# Shaping a Minibinder for a Holliday Junction Resolvase

The target was a Holliday junction resolvase, an enzyme that cuts four-way DNA junctions. Its site combined short helical stretches with loops, mixing hydrophobic patches with charged and polar groups.

Target sequence: MSGNKSRRKGHDYERAIRKEFRNYGWKFCETSRYASKMIDNAKIDLVGTDPFAIQCKSTTNNPSYHKILDQMKPNKPMYKLIYHKRQGGREYVIMEKNDWLEILEMLTENNIIKPY

Starting binder, 94 residues: SAYLEGLTPEEYQELEDGVRHASEPLTSARAEALGMSEETFQEWFSQGLERGLDAVAQELAERGLDYQNLTDDQFTEVFEVIGEIIDEVIAENQ

In silico complex, binder last:
């Protein structure tokens, strides 16, 4: 029972994030399962999201973010993201601090965000 | 071919580029799982992609579907057809 329910919630969550990325312009965003049915050791749940490599988690417990990020193996430099949906509906995006600092630098240097 | 009845040349190129870019981060993991070099994997991937694009163009024409107006579900089907054909080509040459 819980295994099937958890798997379906994970698939539903992946599809919801796919829809959001497609709406933002990532037309070729797709779940890794639909992109290839062969064994995949990259531990990436969504493709077509460059420059982001995305793993989706829909869980009641806090996952080990360090372990999840370390297991993700894209074959080029990417910003690794964990999209985490908790029971109760709150959602989080988790990334390495240094990756966030790179993005922040780009936002400020390009005048998207103005520091005071 | 000079006639891609279900896809214009621009649409064919956009779809090819999109699938290739979407699949790129998975290349090393897929090649490793299959016991082949990345170069060999890419050769079969490219061959399968070409075959998949041709199949999609034919299917869109047969169904009277316009690539520019596909629903999200129909686009997922397109991606899935291409991925299945790529997997078949790789499996035939493993």
């Amino acid at each position: 029972m819980s295994g099937n329910k958890s798997r379906r919630k994970g698939h539903d969550y992946e599809r919801a994030i796919r829809k959001e990325f497609r709406n933002y312009g990532w037309k070729f965003c797709e779940t890794s399962r639909y992109a290839s049915k062969m064994i995949d050791n990259a531990k990436i749940d969504l493709v077509g999201t460059d420059p982001f490599a995305i793993q989706c988690k829909s869980t009641t417990n806090n996952p080990s973010y360090h372990k999840i990020l370390d297991q993700m193996k894209p074959n080029k430099p990417m910003y690794k993201l964990i999209y985490h949906k908790r029971q109760g509906g709150r959602e989080y995006v988790i990334m390495e601090k240094n990756d966030w600092l790179e993005i922040l630098e780009m936002l400020t240097e390009n005048n998207i965000i103005k520091p005071y | 071919s000079a006639y891609l009845e279900g896809l214009t040349p621009e649409e064919y190129q956009e779809l090819e580029d999109g699938v290739r870019h979407a699949s790129e981060p998975l290349t090393s993991a897929r090649a490793e799982a299959l016991g082949m070099s990345e170069e060999t994997f890419q050769e079969w991937f490219s061959q399968g992609l070409e075959r998949g694009l041709d199949a999609v163009a034919q299917e869109l024409a047969e169904r009277g579907l316009d690539y520019q107006n596909l629903t999200d579900d129909q686009f997922t089907e397109v991606f899935e057809v291409i991925g299945e054909i790529i997997d078949e080509v790789i499996a035939e040459n493993q």

The binder's first helix lay along target Phe28, Ile44, Val47 and the Asn75 loop, while its third faced target Phe28, Glu30 and the stretch from Tyr34 to Met38. Each mutant was compared with the baseline, the best design up to that point. All structures and changes in binding described here were computed, not measured.

## 1. Tyr67Phe

The predicted effect of Tyr67Phe was strongly negative. This binder loop residue had only grazed target Lys27 and Phe28, yet without its hydroxyl the binder could not be placed reliably. So faint a contact did not explain the loss.

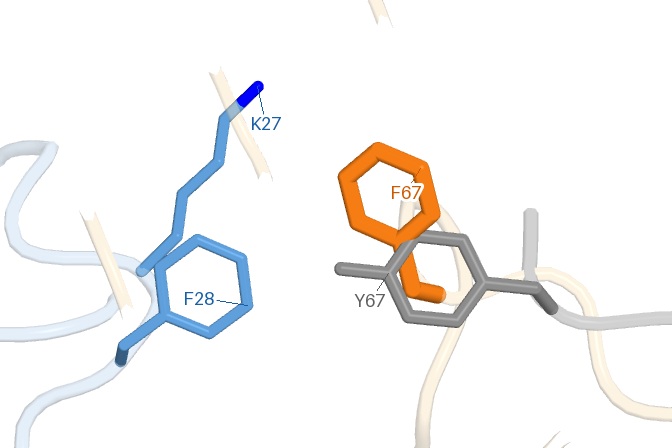
Tyr67Phe near target Lys27 and Phe28, with the old side chain gray, the new one orange and target residues blue. Here and below, any dashes link polar atoms that lie close in one sampled model; the text goes by what most predictions agree on, which may be fewer bonds.

## 2. Thr27Gln and Asp72Tyr

Together, Thr27Gln and Asp72Tyr were predicted to weaken binding greatly. In the binder, Thr27 had hydrogen-bonded through its backbone to target Asn75, and Asp72 had brushed target Arg22. No dependable complex emerged. Removing an acid beside an arginine may have mattered, but the swaps were not separated.

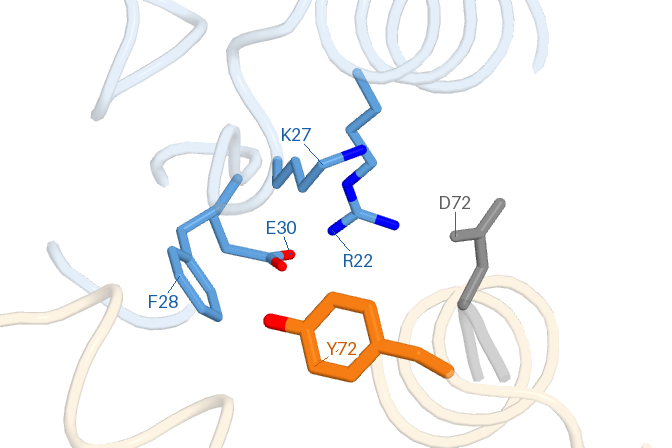
Asp72Tyr with target Arg22, Lys27, Phe28 and Glu30.

## 3. Glu14Phe and Ala22Met

Glu14Phe with Ala22Met was predicted to be very harmful, leaving the binding mode uncertain. On the binder's first helix, Glu14 had formed a salt bridge with target Lys27 and leaned on Phe28, while Ala22 rested against target Val47. Phenylalanine cannot pair charges, and methionine may have crowded a close fit.

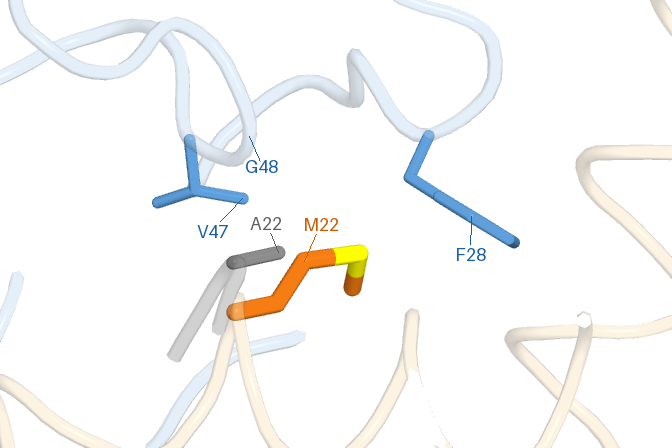
Ala22Met with target Phe28, Val47 and Gly48.

## 4. Leu15Glu

Leu15Glu had a sharply negative predicted effect. The binder's leucine had lightly touched target Phe28, and the mutant found no convincing position. A charge may have been unwelcome beside that ring or within the binder's own packing.

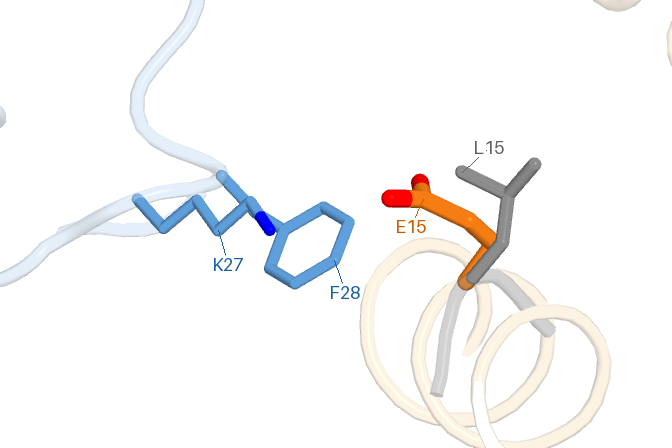
Leu15Glu overlaid on the baseline pose, near target Lys27 and Phe28.

## 5. Pro25Gly

Predicted binding weakened severely with Pro25Gly, and the docking became unreliable. Binder Pro25 had made a backbone-to-backbone hydrogen bond with target Asn75 and packed against Met78. Glycine could still make that bond, so lost packing or added flexibility seemed likelier causes.

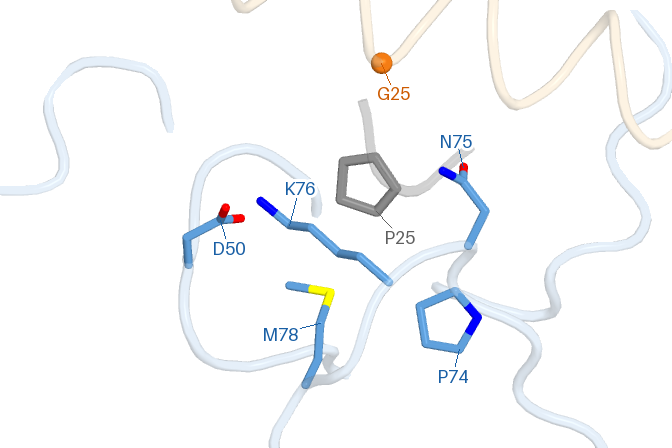
Pro25Gly overlaid on the baseline pose, near target Pro74, Asn75 and Met78.

## 6. Leu26Gln and Thr76Lys

The pair Leu26Gln and Thr76Lys was predicted to do great harm. Binder Leu26 had nestled against target Ile44 and Val47, a hydrophobic patch poorly suited to an amide. Binder Thr76 had hydrogen-bonded to target Glu30 and touched Tyr34. Although lysine might have complemented that glutamate, no credible arrangement appeared.

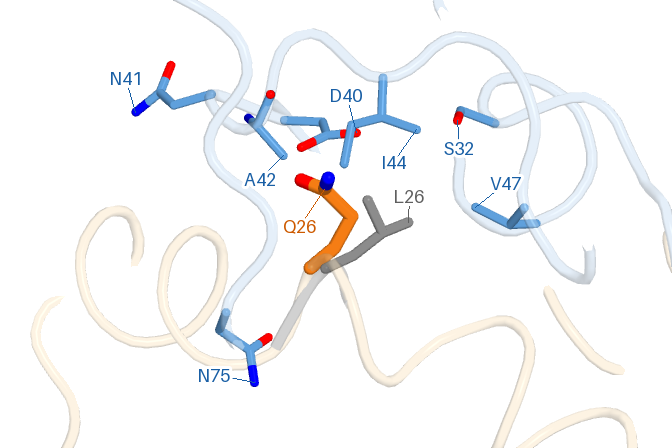
Leu26Gln overlaid on the baseline pose, near target Ile44 and Val47.

## 7. Asp87Pro

Asp87Pro was predicted to weaken binding drastically. The binder's aspartate had hydrogen-bonded to target Ser36 and the Lys37 backbone, and lain against Met38. Proline lacks those polar groups and may have distorted the third helix. The mutant's placement was unresolved.

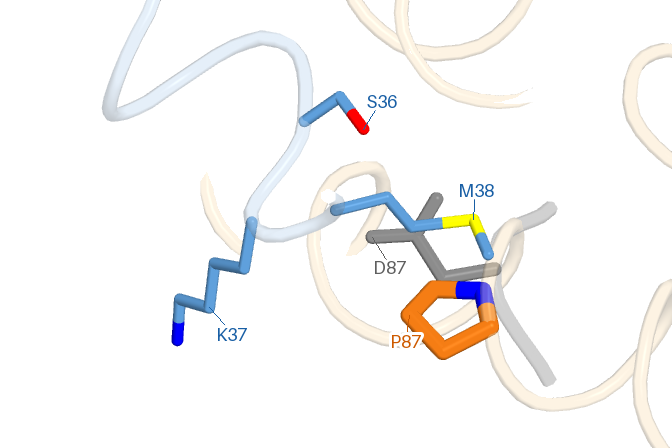
Asp87Pro overlaid on the baseline pose, near target Ser36, Lys37 and Met38.

## 8. Thr76Val

For Thr76Val alone, the predicted effect was strongly negative, with no trustworthy complex. Valine resembles threonine in shape but lacks the hydroxyl available to target Glu30. Since lysine had also fared poorly, albeit with another swap, a small polar residue seemed to suit this binder position.

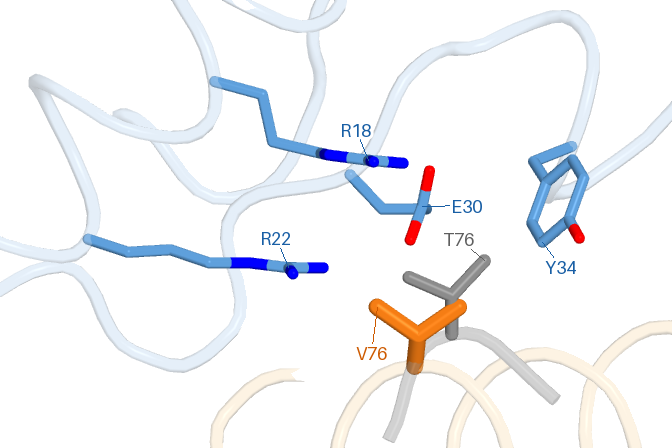
Thr76Val with target Arg18, Arg22, Glu30 and Tyr34.

## 9. Glu14Trp and Ser28Asn

Combining Glu14Trp with Ser28Asn was predicted to be highly harmful, and no clear binding mode remained. An aromatic ring again replaced the binder's acidic partner for target Lys27. Binder Ser28 had lain against target Asn75, bonding through its backbone, and asparagine may have fitted less well. Either swap could have been responsible.

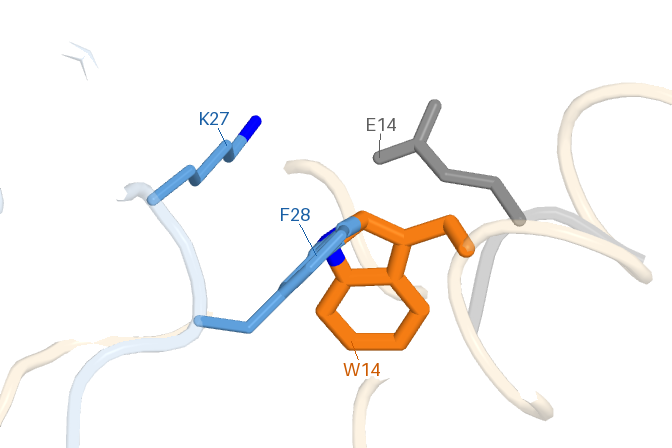
Glu14Trp with target Lys27 and Phe28.

## 10. Ala29Met and Phe79Lys

Ala29Met plus Phe79Lys greatly weakened predicted binding. Binder Ala29 had sat against target Asn41 and Ala42, and binder Phe79 against target Glu30 and Ala35. The mutant could not be positioned with confidence, perhaps through crowding at the first position or loss of a broad nonpolar face at the second.

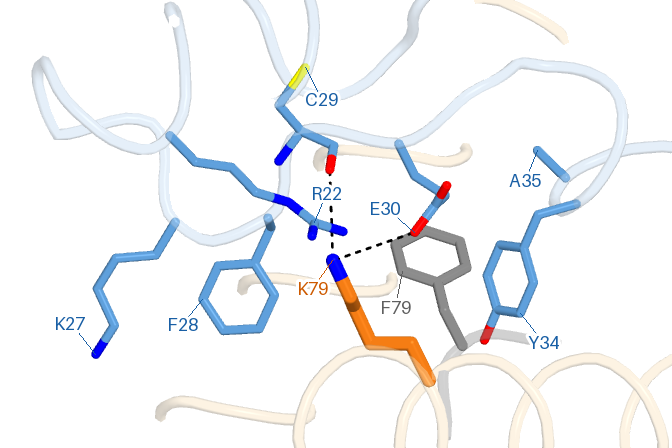
Phe79Lys with target Phe28, Glu30, Tyr34 and Ala35.

## 11. Ala29Leu and Ala33Met

The predicted effect of Ala29Leu with Ala33Met was heavily negative. These binder alanines had met target Asn41 and Ala42, and Ile39, respectively. Enlarging both left the complex ill-defined, suggesting little spare room along this face of the helix.

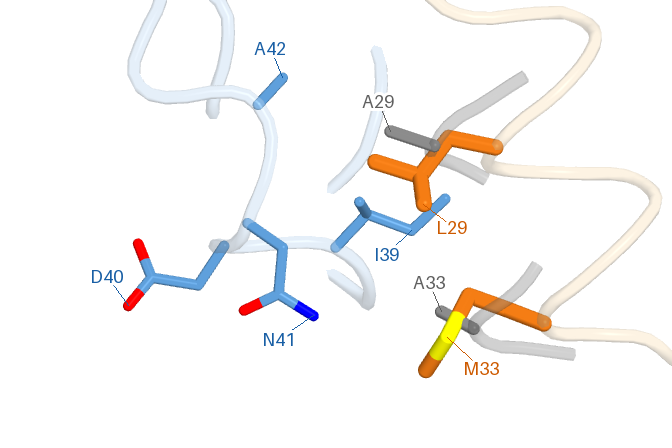
Ala29Leu and Ala33Met with target Ile39, Asn41 and Ala42.

## 12. Pro25Val and Thr27Leu

Pro25Val and Thr27Leu together were predicted to strengthen binding, and this mutant became the baseline. Binder Val25 kept proline's backbone bond to target Asn75 and its contact with Met78, while also reaching Val47 and Pro74. Binder Leu27 packed against target Asn75 in place of threonine's backbone bond.

Elsewhere, binder Asp72 gained a salt bridge with target Arg22, and binder Ala29 lost contact with target Asn41. Broader nonpolar packing plausibly helped, though neither swap could be credited alone.

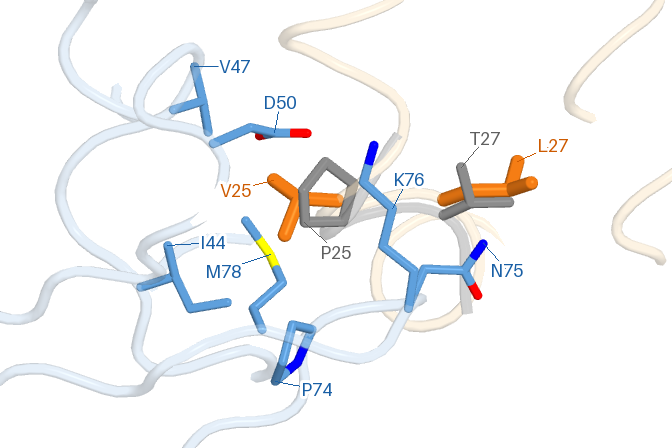
Pro25Val and Thr27Leu with target Val47, Pro74, Asn75 and Met78.

## 13. Gln13Glu and Glu80Arg

Gln13Glu with Glu80Arg was predicted to be harmful. Neither binder position had a steady target contact in the new baseline, and afterward Arg80 merely skimmed target Tyr34. The contacts gave no clear reason for the decline.

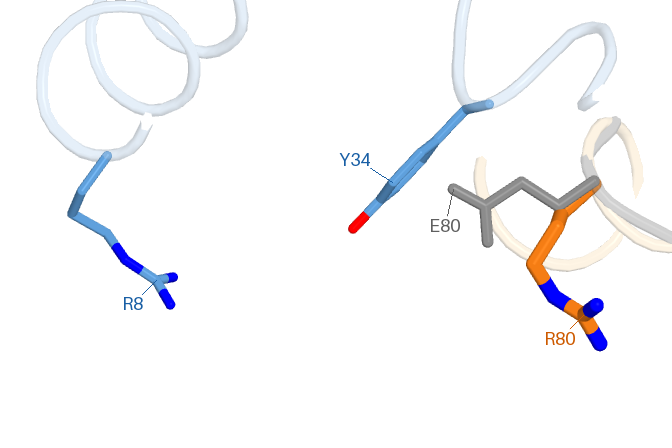
Glu80Arg with target Arg8 and Tyr34.

## 14. Glu24Val and Leu26Trp

A large negative effect was predicted for Glu24Val with Leu26Trp, whose docking was indeterminate. Valine could not preserve binder Glu24's salt bridge to target Lys76. Tryptophan, although hydrophobic, may have been too bulky for leucine's place against target Ile44 and Val47.

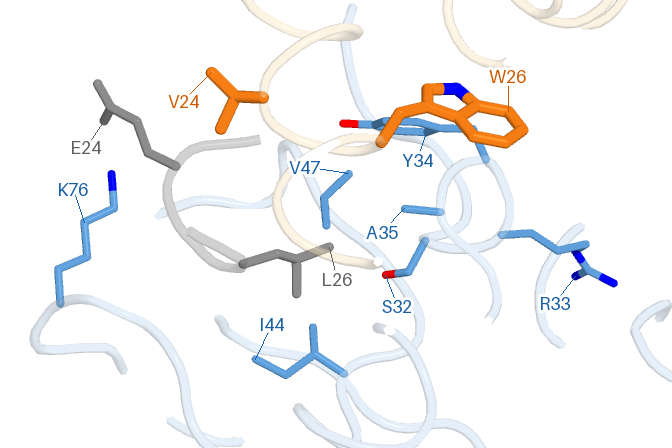
Leu26Trp and Glu24Val overlaid on the baseline pose, near target Ile44, Val47 and Lys76.

## 15. Leu4Gln

Leu4Gln was predicted to be helpful and was carried forward. Neither residue at this binder loop position touched the target consistently, so the contacts left the gain unexplained. A polar side chain may simply have suited the binder's surface.

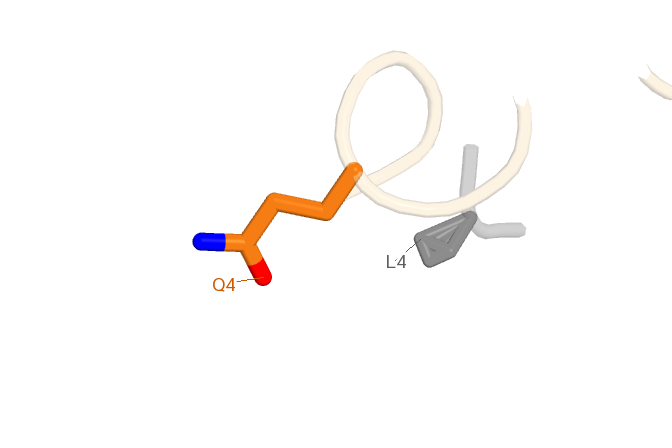
Leu4Gln, with the old binder overlaid on the new pose and no target residue close enough to draw.

## 16. Ser23Asn and Phe79Trp

The predicted effect of Ser23Asn with Phe79Trp was positive, and both joined the baseline. Binder Ser23 had lacked a steady partner, whereas Asn23 hydrogen-bonded to target Tyr34 and packed against it. Binder Trp79 retained the contacts phenylalanine had by then with target Phe28 and Glu30, and exchanged Ala35 for Tyr34 and Val47.

Backbone hydrogen bonds also appeared, from binder Ala22 to target Gly48 and from binder Glu24 and Ser28 to target Asn75, while some packing on target Asp40, Val47 and Asp50 lapsed elsewhere. Engaging the tyrosine from both helices may have seated the binder better, but the swaps were only tested jointly.

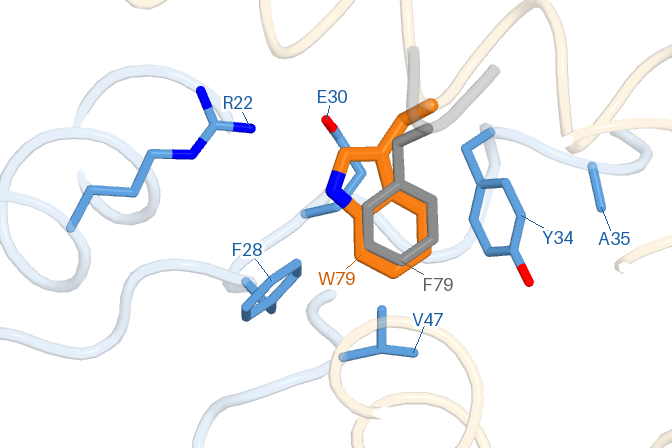
Phe79Trp with target Phe28, Glu30, Tyr34 and Val47.

## 17. Arg30Glu and Asp87Glu

Arg30Glu and Asp87Glu were jointly predicted to weaken binding substantially. Binder Arg30 had hydrogen-bonded to the backbone of target Ser32, whereas glutamate bonded to Ser36. At binder position 87, the longer acid moved from target Ala35 and Ser36 to Lys37.

Binder His21 gained packing against target Asp50, but binder Ala22 lost its bond to target Gly48, and binder Leu26 left target Ile44. The new contacts apparently failed to compensate.

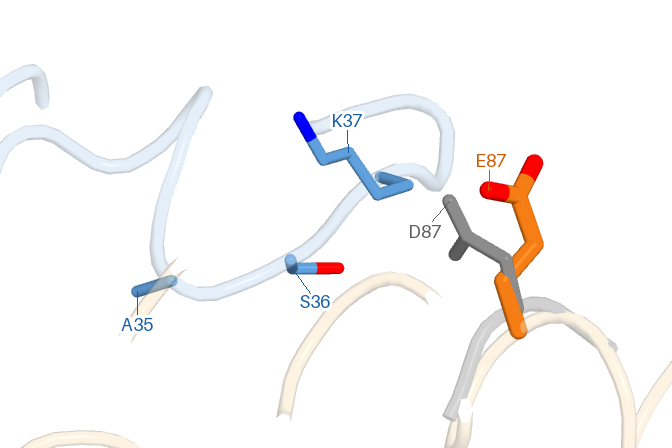
Asp87Glu with target Ala35, Ser36 and Lys37.

## 18. His21Asn and Val25Pro

His21Asn with Val25Pro had a negative predicted effect. Binder Asn21 did not keep histidine's hydrogen bond to target Asp50, and the restored proline held target Asn75 and Met78 but not Pro74. Binder Asn23 also lost target Tyr34, and binder Ser28 its backbone bond to target Asn75. These losses seemingly outweighed new packing of the third helix on target Lys27 and Tyr34.

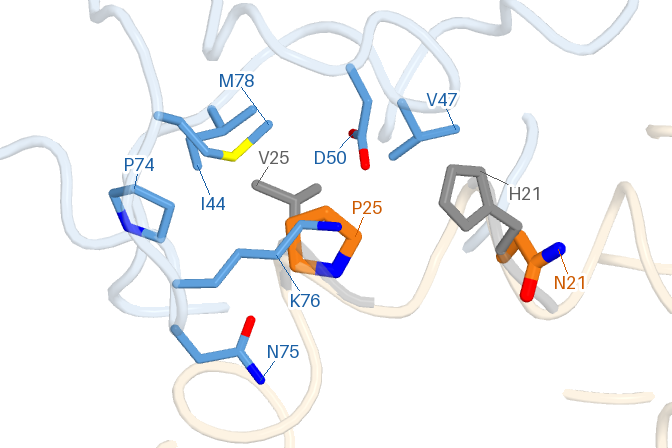
Val25Pro and His21Asn with target Asp50, Pro74, Asn75 and Met78.

## 19. Arg30Leu and Asp72Thr

Arg30Leu with Asp72Thr was predicted to be severely harmful, yielding no reliable complex. Leucine could not replace binder Arg30's hydrogen bond to the target Ser32 backbone, and threonine lacked the charge for binder Asp72's salt bridge with target Arg22. Either loss may have contributed.

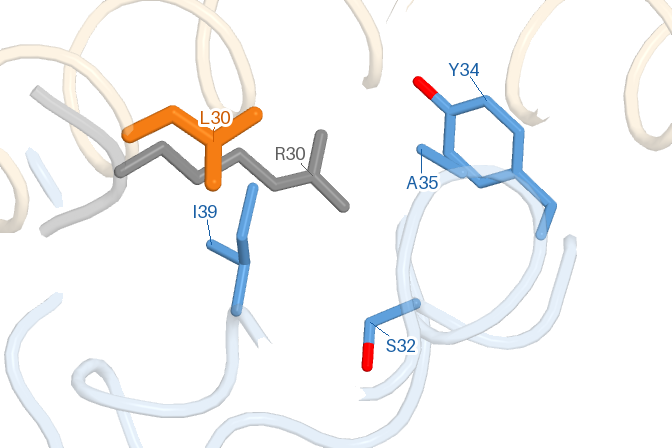
Arg30Leu overlaid on the baseline pose, near target Ser32, Tyr34, Ala35 and Ile39.

## What the target favored

The best design was mutant 16, carrying Leu4Gln, Ser23Asn, Pro25Val, Thr27Leu and Phe79Trp. It had a confidently modelled interface and far stronger predicted binding than the starting binder.

Final sequence: SAYQEGLTPEEYQELEDGVRHANEVLLSARAEALGMSEETFQEWFSQGLERGLDAVAQELAERGLDYQNLTDDQFTEVWEVIGEIIDEVIAENQ

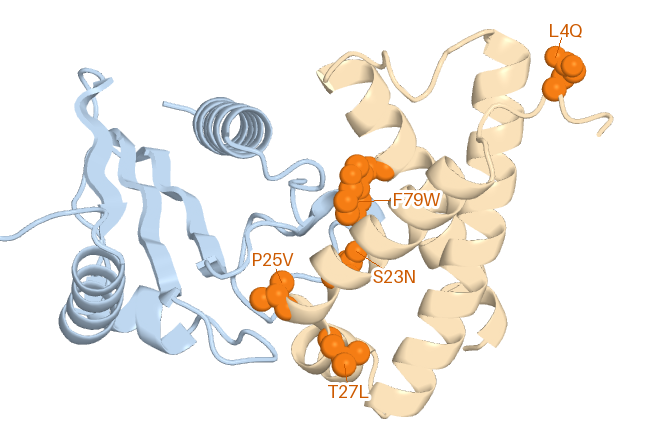
The final complex, with the target pale blue, the binder pale orange and side chains differing from the start as orange spheres.

The predictions favored medium-sized nonpolar residues at binder positions 25 to 27, against target Ile44, Val47, Pro74, Asn75 and Met78, and a large aromatic at binder position 79, spanning target Phe28, Tyr34 and Val47. Alanines at binder positions 22, 29 and 33 appeared to allow close approach.

Around this core, they favored binder acids at 14, 24 and 72, facing target Lys27, Lys76 and Arg22. Binder His21, Asn23, Ser28 and Arg30 supplied hydrogen bonds to target Asp50, Tyr34, Asn75 and Ser32, respectively, and binder Asp87 fitted against target Ala35 and Ser36. Many of these preferences rested on paired swaps and remained tentative.

Single swaps argued most directly against removing the hydroxyl of binder Tyr67 or Thr76, or placing an acid at binder position 15, glycine at 25 or proline at 87.